Nanobody mutations at a strand and helix of a Pseudomonas acetyltransferase

The target is a GNAT family acetyltransferase from Pseudomonas, possibly one domain of the full protein. The site combines a β-strand with a neighboring, largely hydrophobic helix face.

Target sequence: MWRKRLADSTDRHLKLVALNGGEVIGNIGLEQYARSRQSHVGSIGMGVASAWHGKGIGSMLLAAALDVADNWMNLHRVELTVYADNEAAQGLYRKFGFEVEGRLRDYAVRDGVFVDALSMARLR

Starting nanobody: EVQLVESGGGLVQAGGSLRLFCAASGFLDSDVSIAWLRQAPGKRREWVALINSKNLEIYADSVKDRFTISRDNAKNTVSLQMNSLKPEDTAIYFCARLQDIKLTLWGQGTQVTVSS

Here is the predicted structure of the unmutated complex.
């Protein structure tokens, strides 16, 4: 019954957006894994428009997502991937208890250059 | 001790509008963020909207086109304008202070009921 309140999204998903004057300037998604052996795990994807970095938007988005992860989805593990050269995002994730678990070499191409990513996770 | 008090709830037909208010009963630090959350019986608590001291706004994606959070610093209040209401918006609506990573100072809630 109440599942329709999330615009037909499931209880395993959360999507929040940050707005300035009606314009989306950041977002976060949290997804609990569907398989029963992984139902204790969720993954986060977050982005904040570059013009809006350093204004606390990422902290607000992440705080809200982790409240849901901890208190309502009952997740033991939350994981994410972040570019290795994104020190600001890494610092934010460490502040919320995430730790690096691995380095994914040549993970993506950005502006014609290979970039590494870090695999990070937060355990309760 | 500061407490947050919600008001403005009620019964409304689908497609209608309501405006909720969250007022501090004492001094509220100007640097805090205020969140609106909601909970229907038997369902998990949902984030609805969040506003910080600089008027940056965060919404659940499902309400971003229908709900508007705003802050009135002169009155030390935060409001939630809810337009195009649907039966699935029926819930008790709470405001709370976001401090670091935790919600505190929960109000008692205000009931919103949207009839089809």
């Amino acid at each position: 019954m109440w599942r329709k309140r999330l615009a037909d999204s499931t209880d395993r998903h959360l999507k929040l957006v940050a707005l300035n004057g009606g314009e989306v300037i950041g977002n976060i998604g949290l997804e609990q894994y569907a398989r029963s052996r992984q139902s204790h795990v969720g993954s986060i994807g977050m982005g904040v428009a570059s013009a809006w970095h350093g204004k606390g938007i990422g902290s607000m988005l992440l705080a809200a997502a982790l409240d849901v992860a901890d208190n309502w989805m009952n997740l033991h593990r939350v994981e994410l991937t972040v570019y290795a050269d994104n020190e600001a995002a890494q610092g934010l994730y460490r502040k919320f208890g995430f730790e690096v678990e691995g380095r994914l070499r040549d993970y993506a191409v950005r502006d014609g250059v290979f970039v590494d990513a870090l695999s990070m996770a937060r355990l309760r | 001790e500061v407490q947050l008090v919600e008001s403005g709830g009620g019964l409304v037909q689908a497609g209608g509008s309501l405006r909720l208010f969250c007022a501090a009963s004492g001094f509220l630090d100007s640097d805090v963020s205020i969140a609106w959350l909601r909970q229907a019986p038997g369902k998990r608590r949902e984030w609805v909207a969040l506003i910080n001291s600089k008027n940056l706004e965060i919404y659940a994606d499902s309400v971003k086109d229908r709900f508007t959070i705003s802050r009135d610093n002169a009155k030390n209040t935060v409001s939630l304008q809810m337009n195009s209401l649907k039966p699935e918006d029926t819930a008790i609506y709470f405001c709370a202070r976001l401090q670091d990573i935790k919600l505190t100072l929960w109000g008692q809630g205000t009931q919103v009921t949207v009839s089809s």

Numbering runs sequentially along each chain, not by an antibody scheme. All structures, and all judgments of whether binding rose, fell or held, came from computation rather than measurement.

In the starting model, the nanobody paired its backbone with the target strand at Lys15, Val17 and Leu19, while CDR2 side chains covered target Ile57, Met60 and Leu61. Its framework reached target Ala64, Asp67 and Trp72. This design was the first lead, and each mutant was built on, and compared with, the current lead.

1. The first mutant was Leu50→Phe + Leu56→Pro + Ile58→Leu, all in CDR2. Leu50 had touched target Met60, Leu56 target Ile57, and Ile58 target Ala18, Met60 and Leu61. Per the model, the combination probably lowered affinity sharply, and it was dropped. No reliable complex emerged. Reshaping three hydrophobic contacts while restricting the backbone with proline may have spoiled the fit.

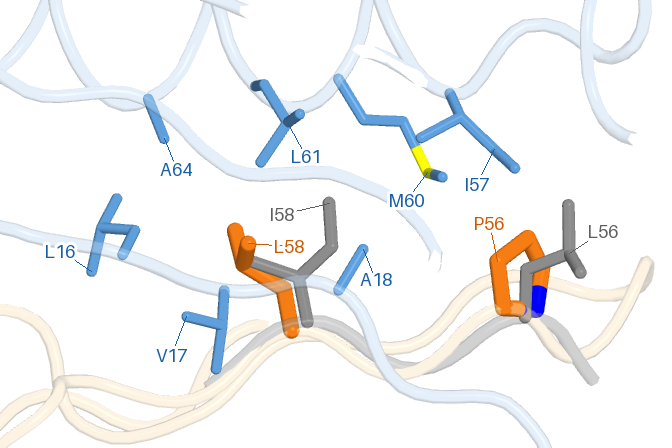
Ile58→Leu and Leu56→Pro near target Ala18, Ile57, Met60 and Leu61, with old side chains gray, new ones orange and target residues blue. In every panel, a dashed line is a polar contact in that particular model; a bond that most other predictions lack is treated as absent in the text.

2. Leu50→His + Leu56→Ile + Ile58→Tyr changed the same three residues, which lay against target Ala18, Ile57, Met60 and Leu61. When modeled, this mutant appeared to impair binding severely and was discarded. Its placement was too uncertain to read contacts, but rigid, partly polar rings may suit this aliphatic patch poorly.

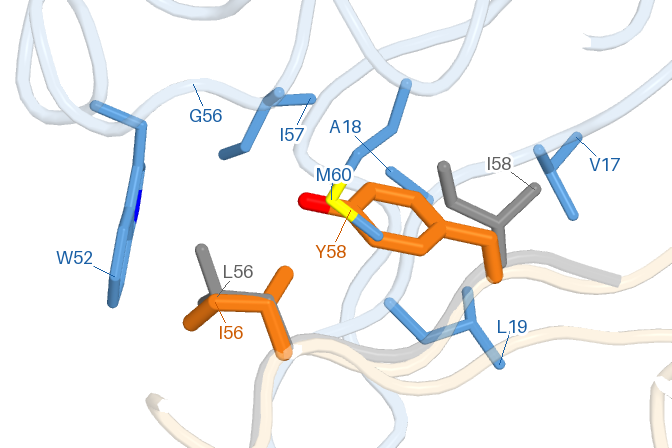
Ile58→Tyr and Leu56→Ile, superposed on the lead's pose, near target Ala18, Ile57 and Met60.

3. Leu56→Phe altered only the residue touching target Ile57. Predicted affinity held steady, and the lead stayed. The ring reached target Ile25, Trp52 and Lys55 as well as Ile57, and binder Leu103 settled against target Asp67. There was apparently room for a larger side chain, but little reward for filling it.

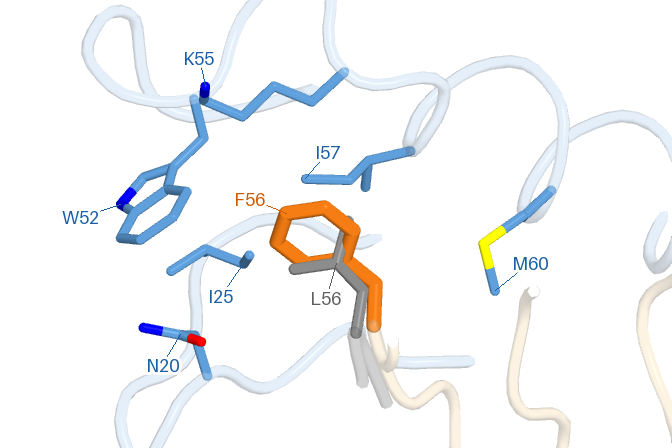
Leu56→Phe among target Ile25, Trp52, Lys55 and Ile57.

4. Ile58→Leu + Ile101→Ser + Leu103→Thr combined CDR2 and CDR3 mutations. Ile58 had contacted target Ala18, Met60 and Leu61, Ile101 had touched target Ala63 and Phe96, and Leu103 had grazed target Asp67. The computed outcome was a loss, so none was kept. Leu58 traded target Ala18 for Leu16, Ser101 retained both neighbors, and Thr103 hydrogen-bonded to Asp67. Altered packing at 58 may have outweighed the new bond, though the effects could not be separated.

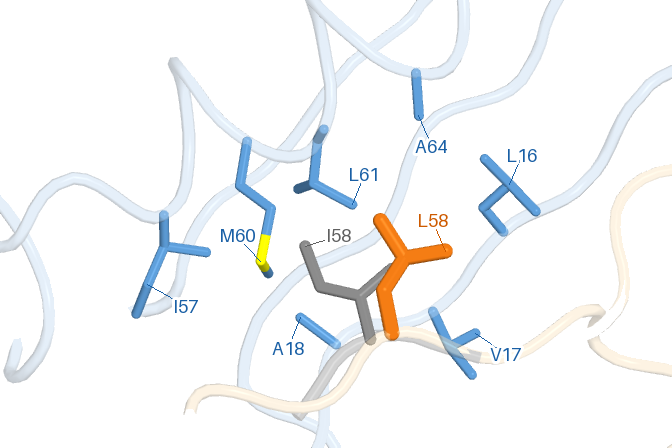
Ile58→Leu beside target Leu16, Ala18, Met60 and Leu61.

5. In Leu28→Ala + Lys54→Asp + Glu57→Thr, only Glu57 had a lasting contact, a backbone hydrogen bond with target Leu19. The model indicated a probable boost in affinity, and this became the current lead. Thr57 kept that bond and added another to the Leu19 backbone, presumably through its hydroxyl, while binder Leu103 packed against target Asp67. Ala28 and Asp54 stayed off the interface. Threonine favors β-strands and plausibly secured the pairing, but it was not tested alone.

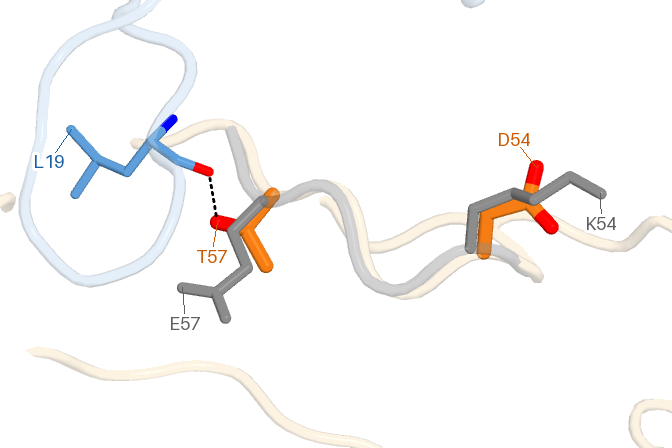
Glu57→Thr and Lys54→Asp, shown with target Leu19.

6. Next came Leu50→Phe + Thr57→Val + Tyr59→Lys. Leu50 had touched target Met60, Thr57 had bonded to target Leu19, and Tyr59 had paired with target Val17 while lying against Leu19. Modeled binding appeared badly impaired, and the mutant was rejected. Phe50 and Lys59 kept the same partners, but Val57 retained only the backbone pairing. Valine has threonine's shape without its hydroxyl, which could account for part of the loss.

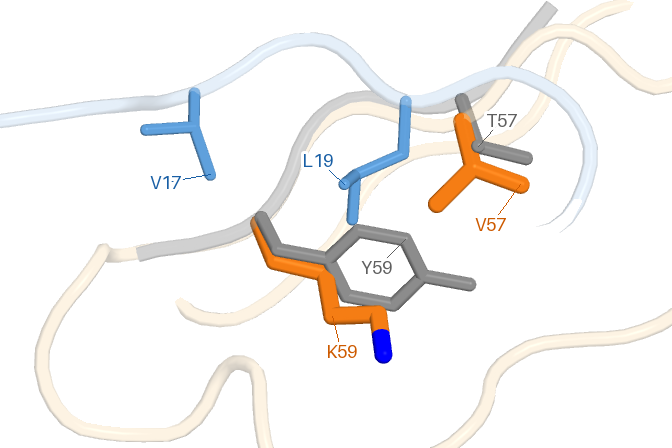
Tyr59→Lys and Thr57→Val alongside target Val17 and Leu19.

7. Ile101→Gly removed the CDR3 side chain that had rested on target Ala63 and Phe96. Predicted affinity rose, and the mutation joined the current lead. Gly101 only brushed Ala63, so contacts did not explain the gain. Glycine may have relieved crowding or allowed the loop a more comfortable backbone conformation.

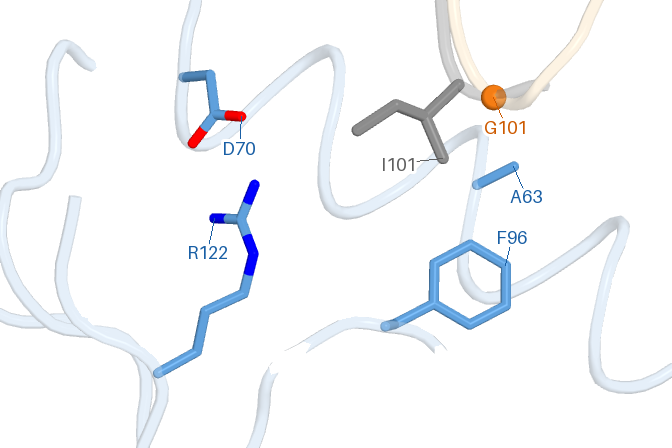
Ile101→Gly near target Ala63, Asp70, Phe96 and Arg122.

8. Asn52→Asp + Thr57→Ser + Ile58→Arg changed a contact with target Met60, the residue bonded to target Leu19, and the side chain now nestled among target Leu16, Ala18, Met60 and Leu61. The predicted outcome was a large loss, and the lead stood. The model found no convincing pose. Burying two new charges against hydrophobic residues would be costly, which seemed the likeliest explanation.

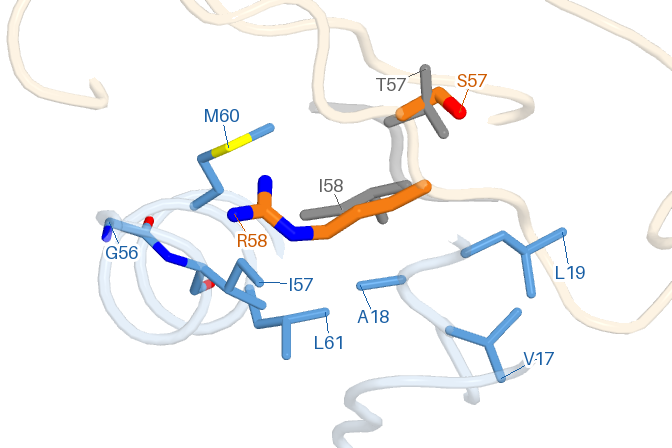
Ile58→Arg and Thr57→Ser, superposed on the lead's pose, near target Ala18, Leu19, Met60 and Leu61.

9. Asp29→Phe replaced a CDR1 residue with no persistent target contact. According to the model, it probably did not alter affinity, and it was not adopted. Binder Arg44 picked up target Asp11, but Phe29 remained clear of the target, presumably too distant for its chemistry to matter.

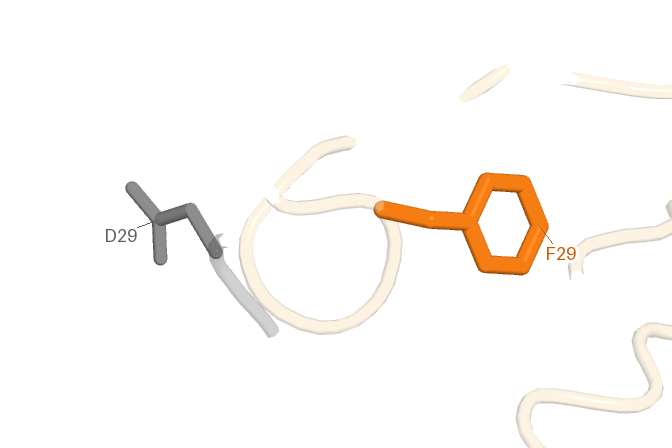
Asp29→Phe, with the lead superposed on the mutant's pose and no target residue close enough to draw.

10. Leu50→Val + Asn52→Val + Ile58→Val changed three residues that all touched target Met60, with Ile58 also contacting target Leu16, Ala18 and Leu61. The modeled mutant appeared to bind far more weakly and was set aside. The valines kept those partners, and binder Asn55 and Leu98 gained contacts with target Gly21 and Met60, respectively. However, Thr57 lost its extra bond to target Leu19. Shorter side chains may have packed more loosely and shifted the strand.

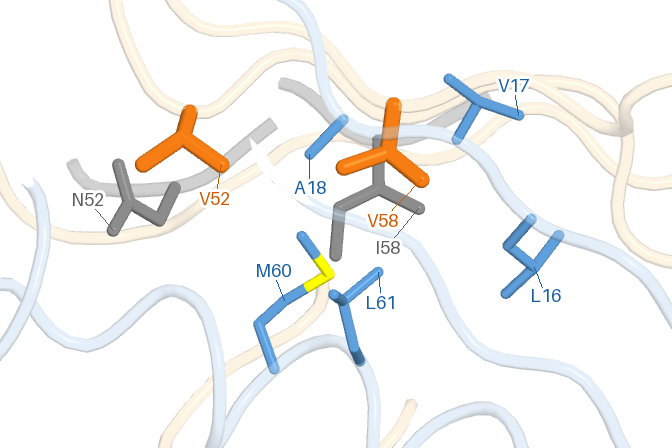
Ile58→Val and Asn52→Val near target Leu16, Ala18, Met60 and Leu61.

11. Leu50→Ser + Thr57→Met + Tyr59→Phe altered the residue on target Met60 and two that paired with target Leu19 and Val17. Computed affinity fell, leaving the lead unchanged. Phe59 preserved tyrosine's contacts, but Ser50 hardly reached Met60 and Met57 lacked the extra hydrogen bond. Binder Trp47 also lost its packing and hydrogen bond with target Asp67. New contacts with target Leu16, Trp72 and Met73 apparently did not compensate.

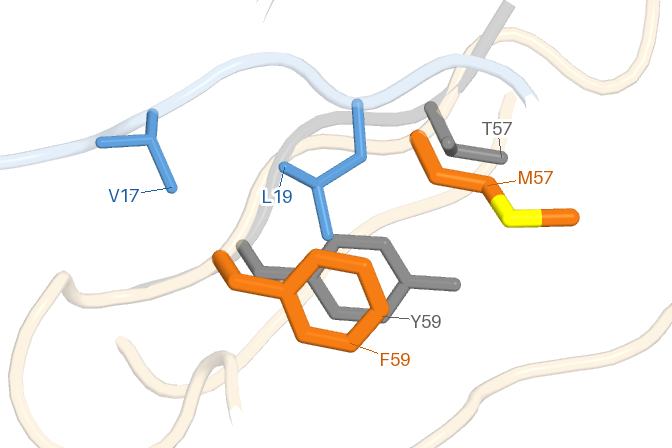
Tyr59→Phe and Thr57→Met alongside target Val17 and Leu19.

12. Tyr59→Lys, now alone, replaced the residue that paired with target Val17 and covered Leu19. The result was a predicted loss of binding, and tyrosine stayed. Lys59 kept both contacts and binder Leu98 gained target Ala63, but Thr57 lost its additional bond to Leu19. A flexible, charged chain probably supported this stretch less well than a ring. The loss was smaller than in mutant 6, suggesting that the other mutations there had also cost something.

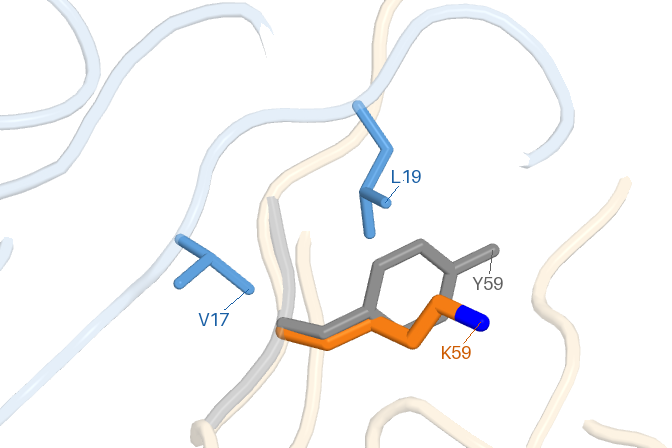
Tyr59→Lys beside target Val17 and Leu19.

13. Val32→Ala + Ser33→Pro + Leu56→Ile changed two CDR1 residues without steady contacts, plus the leucine now touching target Ile57 and Met60. Per the model, affinity was probably unchanged, and the lead was retained. Ala32 stayed off the target, Pro33 reached target Met60, and Ile56 added target Asn20, Ile25 and Trp52. As with phenylalanine, broader contact at 56 brought no evident benefit.

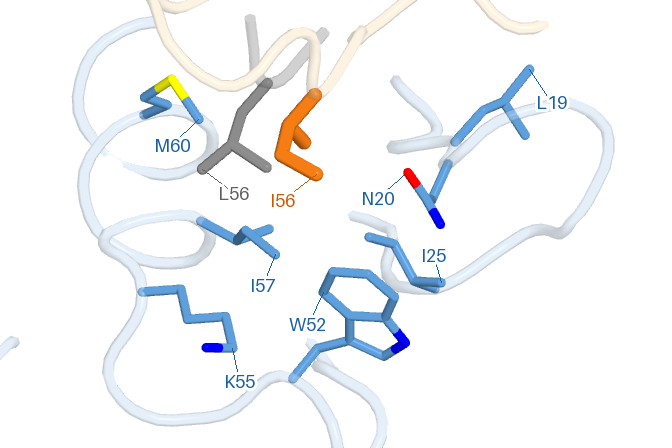
Leu56→Ile among target Asn20, Ile25, Trp52, Ile57 and Met60.

14. Leu56→Gly removed that side chain from target Ile57 and Met60. In the model, it appeared to impair binding, so it was not kept. Gly56 scarcely touched either residue, and binder Ile58 exchanged target Leu16 for Val17. Position 56 thus seemed to need some hydrophobic bulk, even though adding more had not helped.

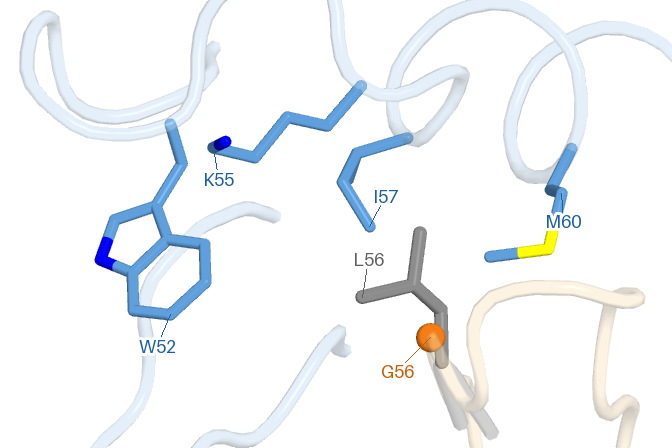
Leu56→Gly near target Trp52, Lys55, Ile57 and Met60.

15. Asp29→Phe + Asp31→Ile + Asp54→Glu replaced three aspartates, none in sustained contact with the target. Predicted affinity stayed about level, and the lead remained. The replacements made no lasting contacts either, although binder Leu56 gained target Lys55. These positions seemed tolerant because they lay outside the interface.

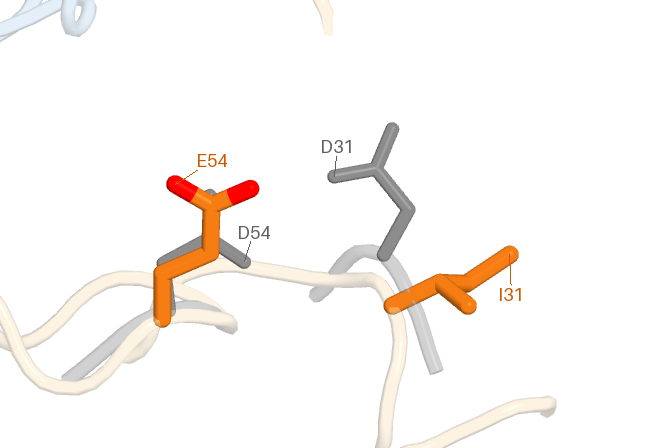
Asp54→Glu and Asp31→Ile, with no target residue near enough to draw.

16. The following mutant was Leu56→Phe + Leu98→Met + Leu103→Thr. Leu56 had lain on target Ile57 and Met60, Leu98 had skimmed target Ala63, and Leu103 had packed against target Asp67. The modeled outcome was weaker binding, and it was not carried forward. Phe56 again spread to target Ile25, Trp52 and Lys55, Met98 made only glancing contacts, and Thr103 hydrogen-bonded to Asp67. Since Phe56 had been neutral in an earlier lead, suspicion fell on the CDR3 pair, though the contacts did not explain the loss.

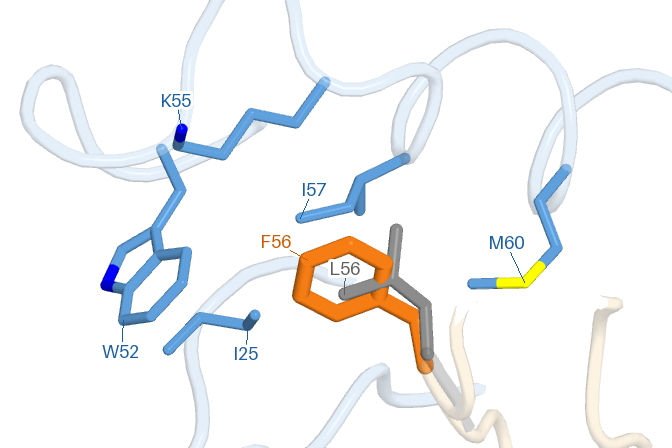
Leu56→Phe among target Ile25, Trp52, Lys55, Ile57 and Met60.

17. Ile58→Pro + Tyr59→Arg + Leu103→Tyr changed the residue between target strand and helix, the one paired with target Val17, and the one on target Asp67. The model suggested a steep drop in affinity, and the mutant was abandoned. No dependable complex was obtained. Proline may have distorted the pairing strand, while arginine, like lysine, removed the ring at 59.

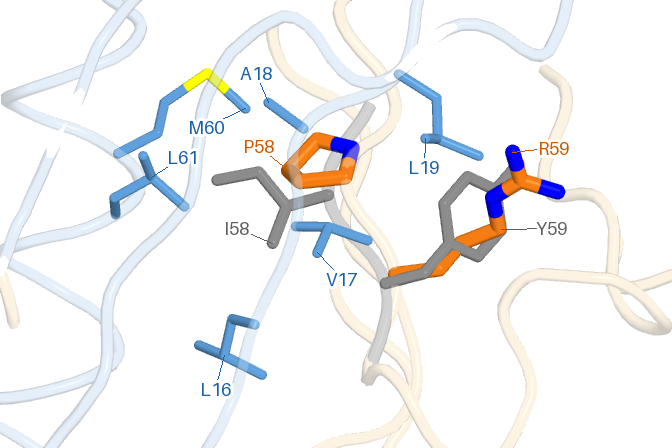
Ile58→Pro and Tyr59→Arg, superposed on the lead's pose, near target Val17, Ala18, Leu19 and Met60.

18. Leu56→Arg + Ile58→Val + Gly101→Asn altered the two CDR2 residues spanning target Leu16, Ala18, Ile57, Met60 and Leu61, plus the glycine beside target Ala63. Modeled binding appeared greatly impaired, and the lead stood. With no trustworthy pose, the cause was uncertain: a charge on the hydrophobic patch, less bulk at 58 and a side chain restored at 101 could each have contributed.

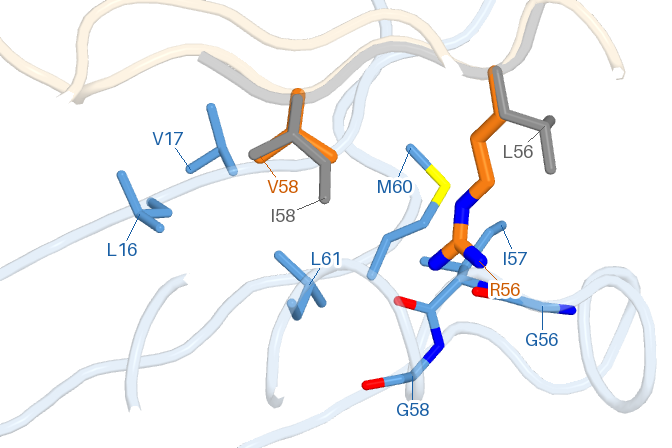
Ile58→Val and Leu56→Arg, superposed on the lead's pose, near target Leu16, Ile57, Met60 and Leu61.

The best design overall was mutant 7, carrying Leu28→Ala + Lys54→Asp + Glu57→Thr + Ile101→Gly. It was predicted to bind far better than the starting nanobody, with a confidently modeled interface.

Final nanobody: EVQLVESGGGLVQAGGSLRLFCAASGFADSDVSIAWLRQAPGKRREWVALINSDNLTIYADSVKDRFTISRDNAKNTVSLQMNSLKPEDTAIYFCARLQDGKLTLWGQGTQVTVSS

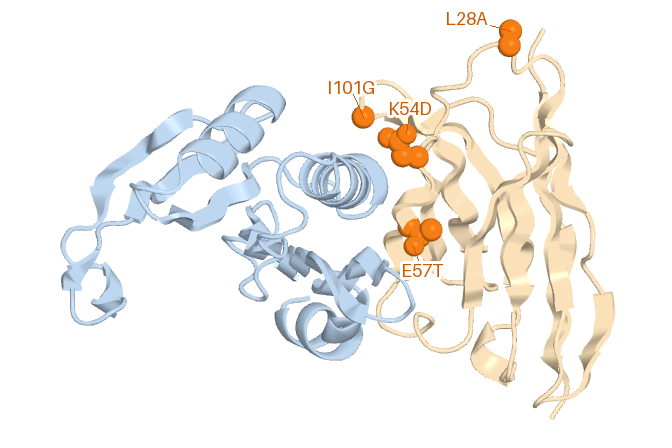
The whole final complex, with the target pale blue, the binder pale orange and side chains that differ from the start as orange spheres.

For this target, the predictions favored a binder that pairs with the exposed strand and covers the adjacent helix. Binder Thr57, Tyr59 and Asp61 supplied the backbone pairing with target Leu19, Val17 and Lys15. Threonine's extra hydrogen bond seemed useful at 57, and tyrosine was preferred to lysine at 59. Around target Met60, the favored set was binder Leu50, Asn52 and Ile58, with a sizable hydrophobic residue at 56. Every mutant altering 50, 52 or 58 fared worse, although none changed one of them alone.

Farther along, binder Trp47 and Leu103 met target Asp67, and Arg44 and Arg45 lay against target Trp72, with the tryptophan and both arginines never varied. Glycine was preferred at binder position 101, while the CDR1 changes showed no clear benefit of their own. The predictions argued against new charges on the hydrophobic patch, proline at 56 or 58, and trimming the side chains around target Met60. Extra contacts alone were a poor guide to predicted affinity.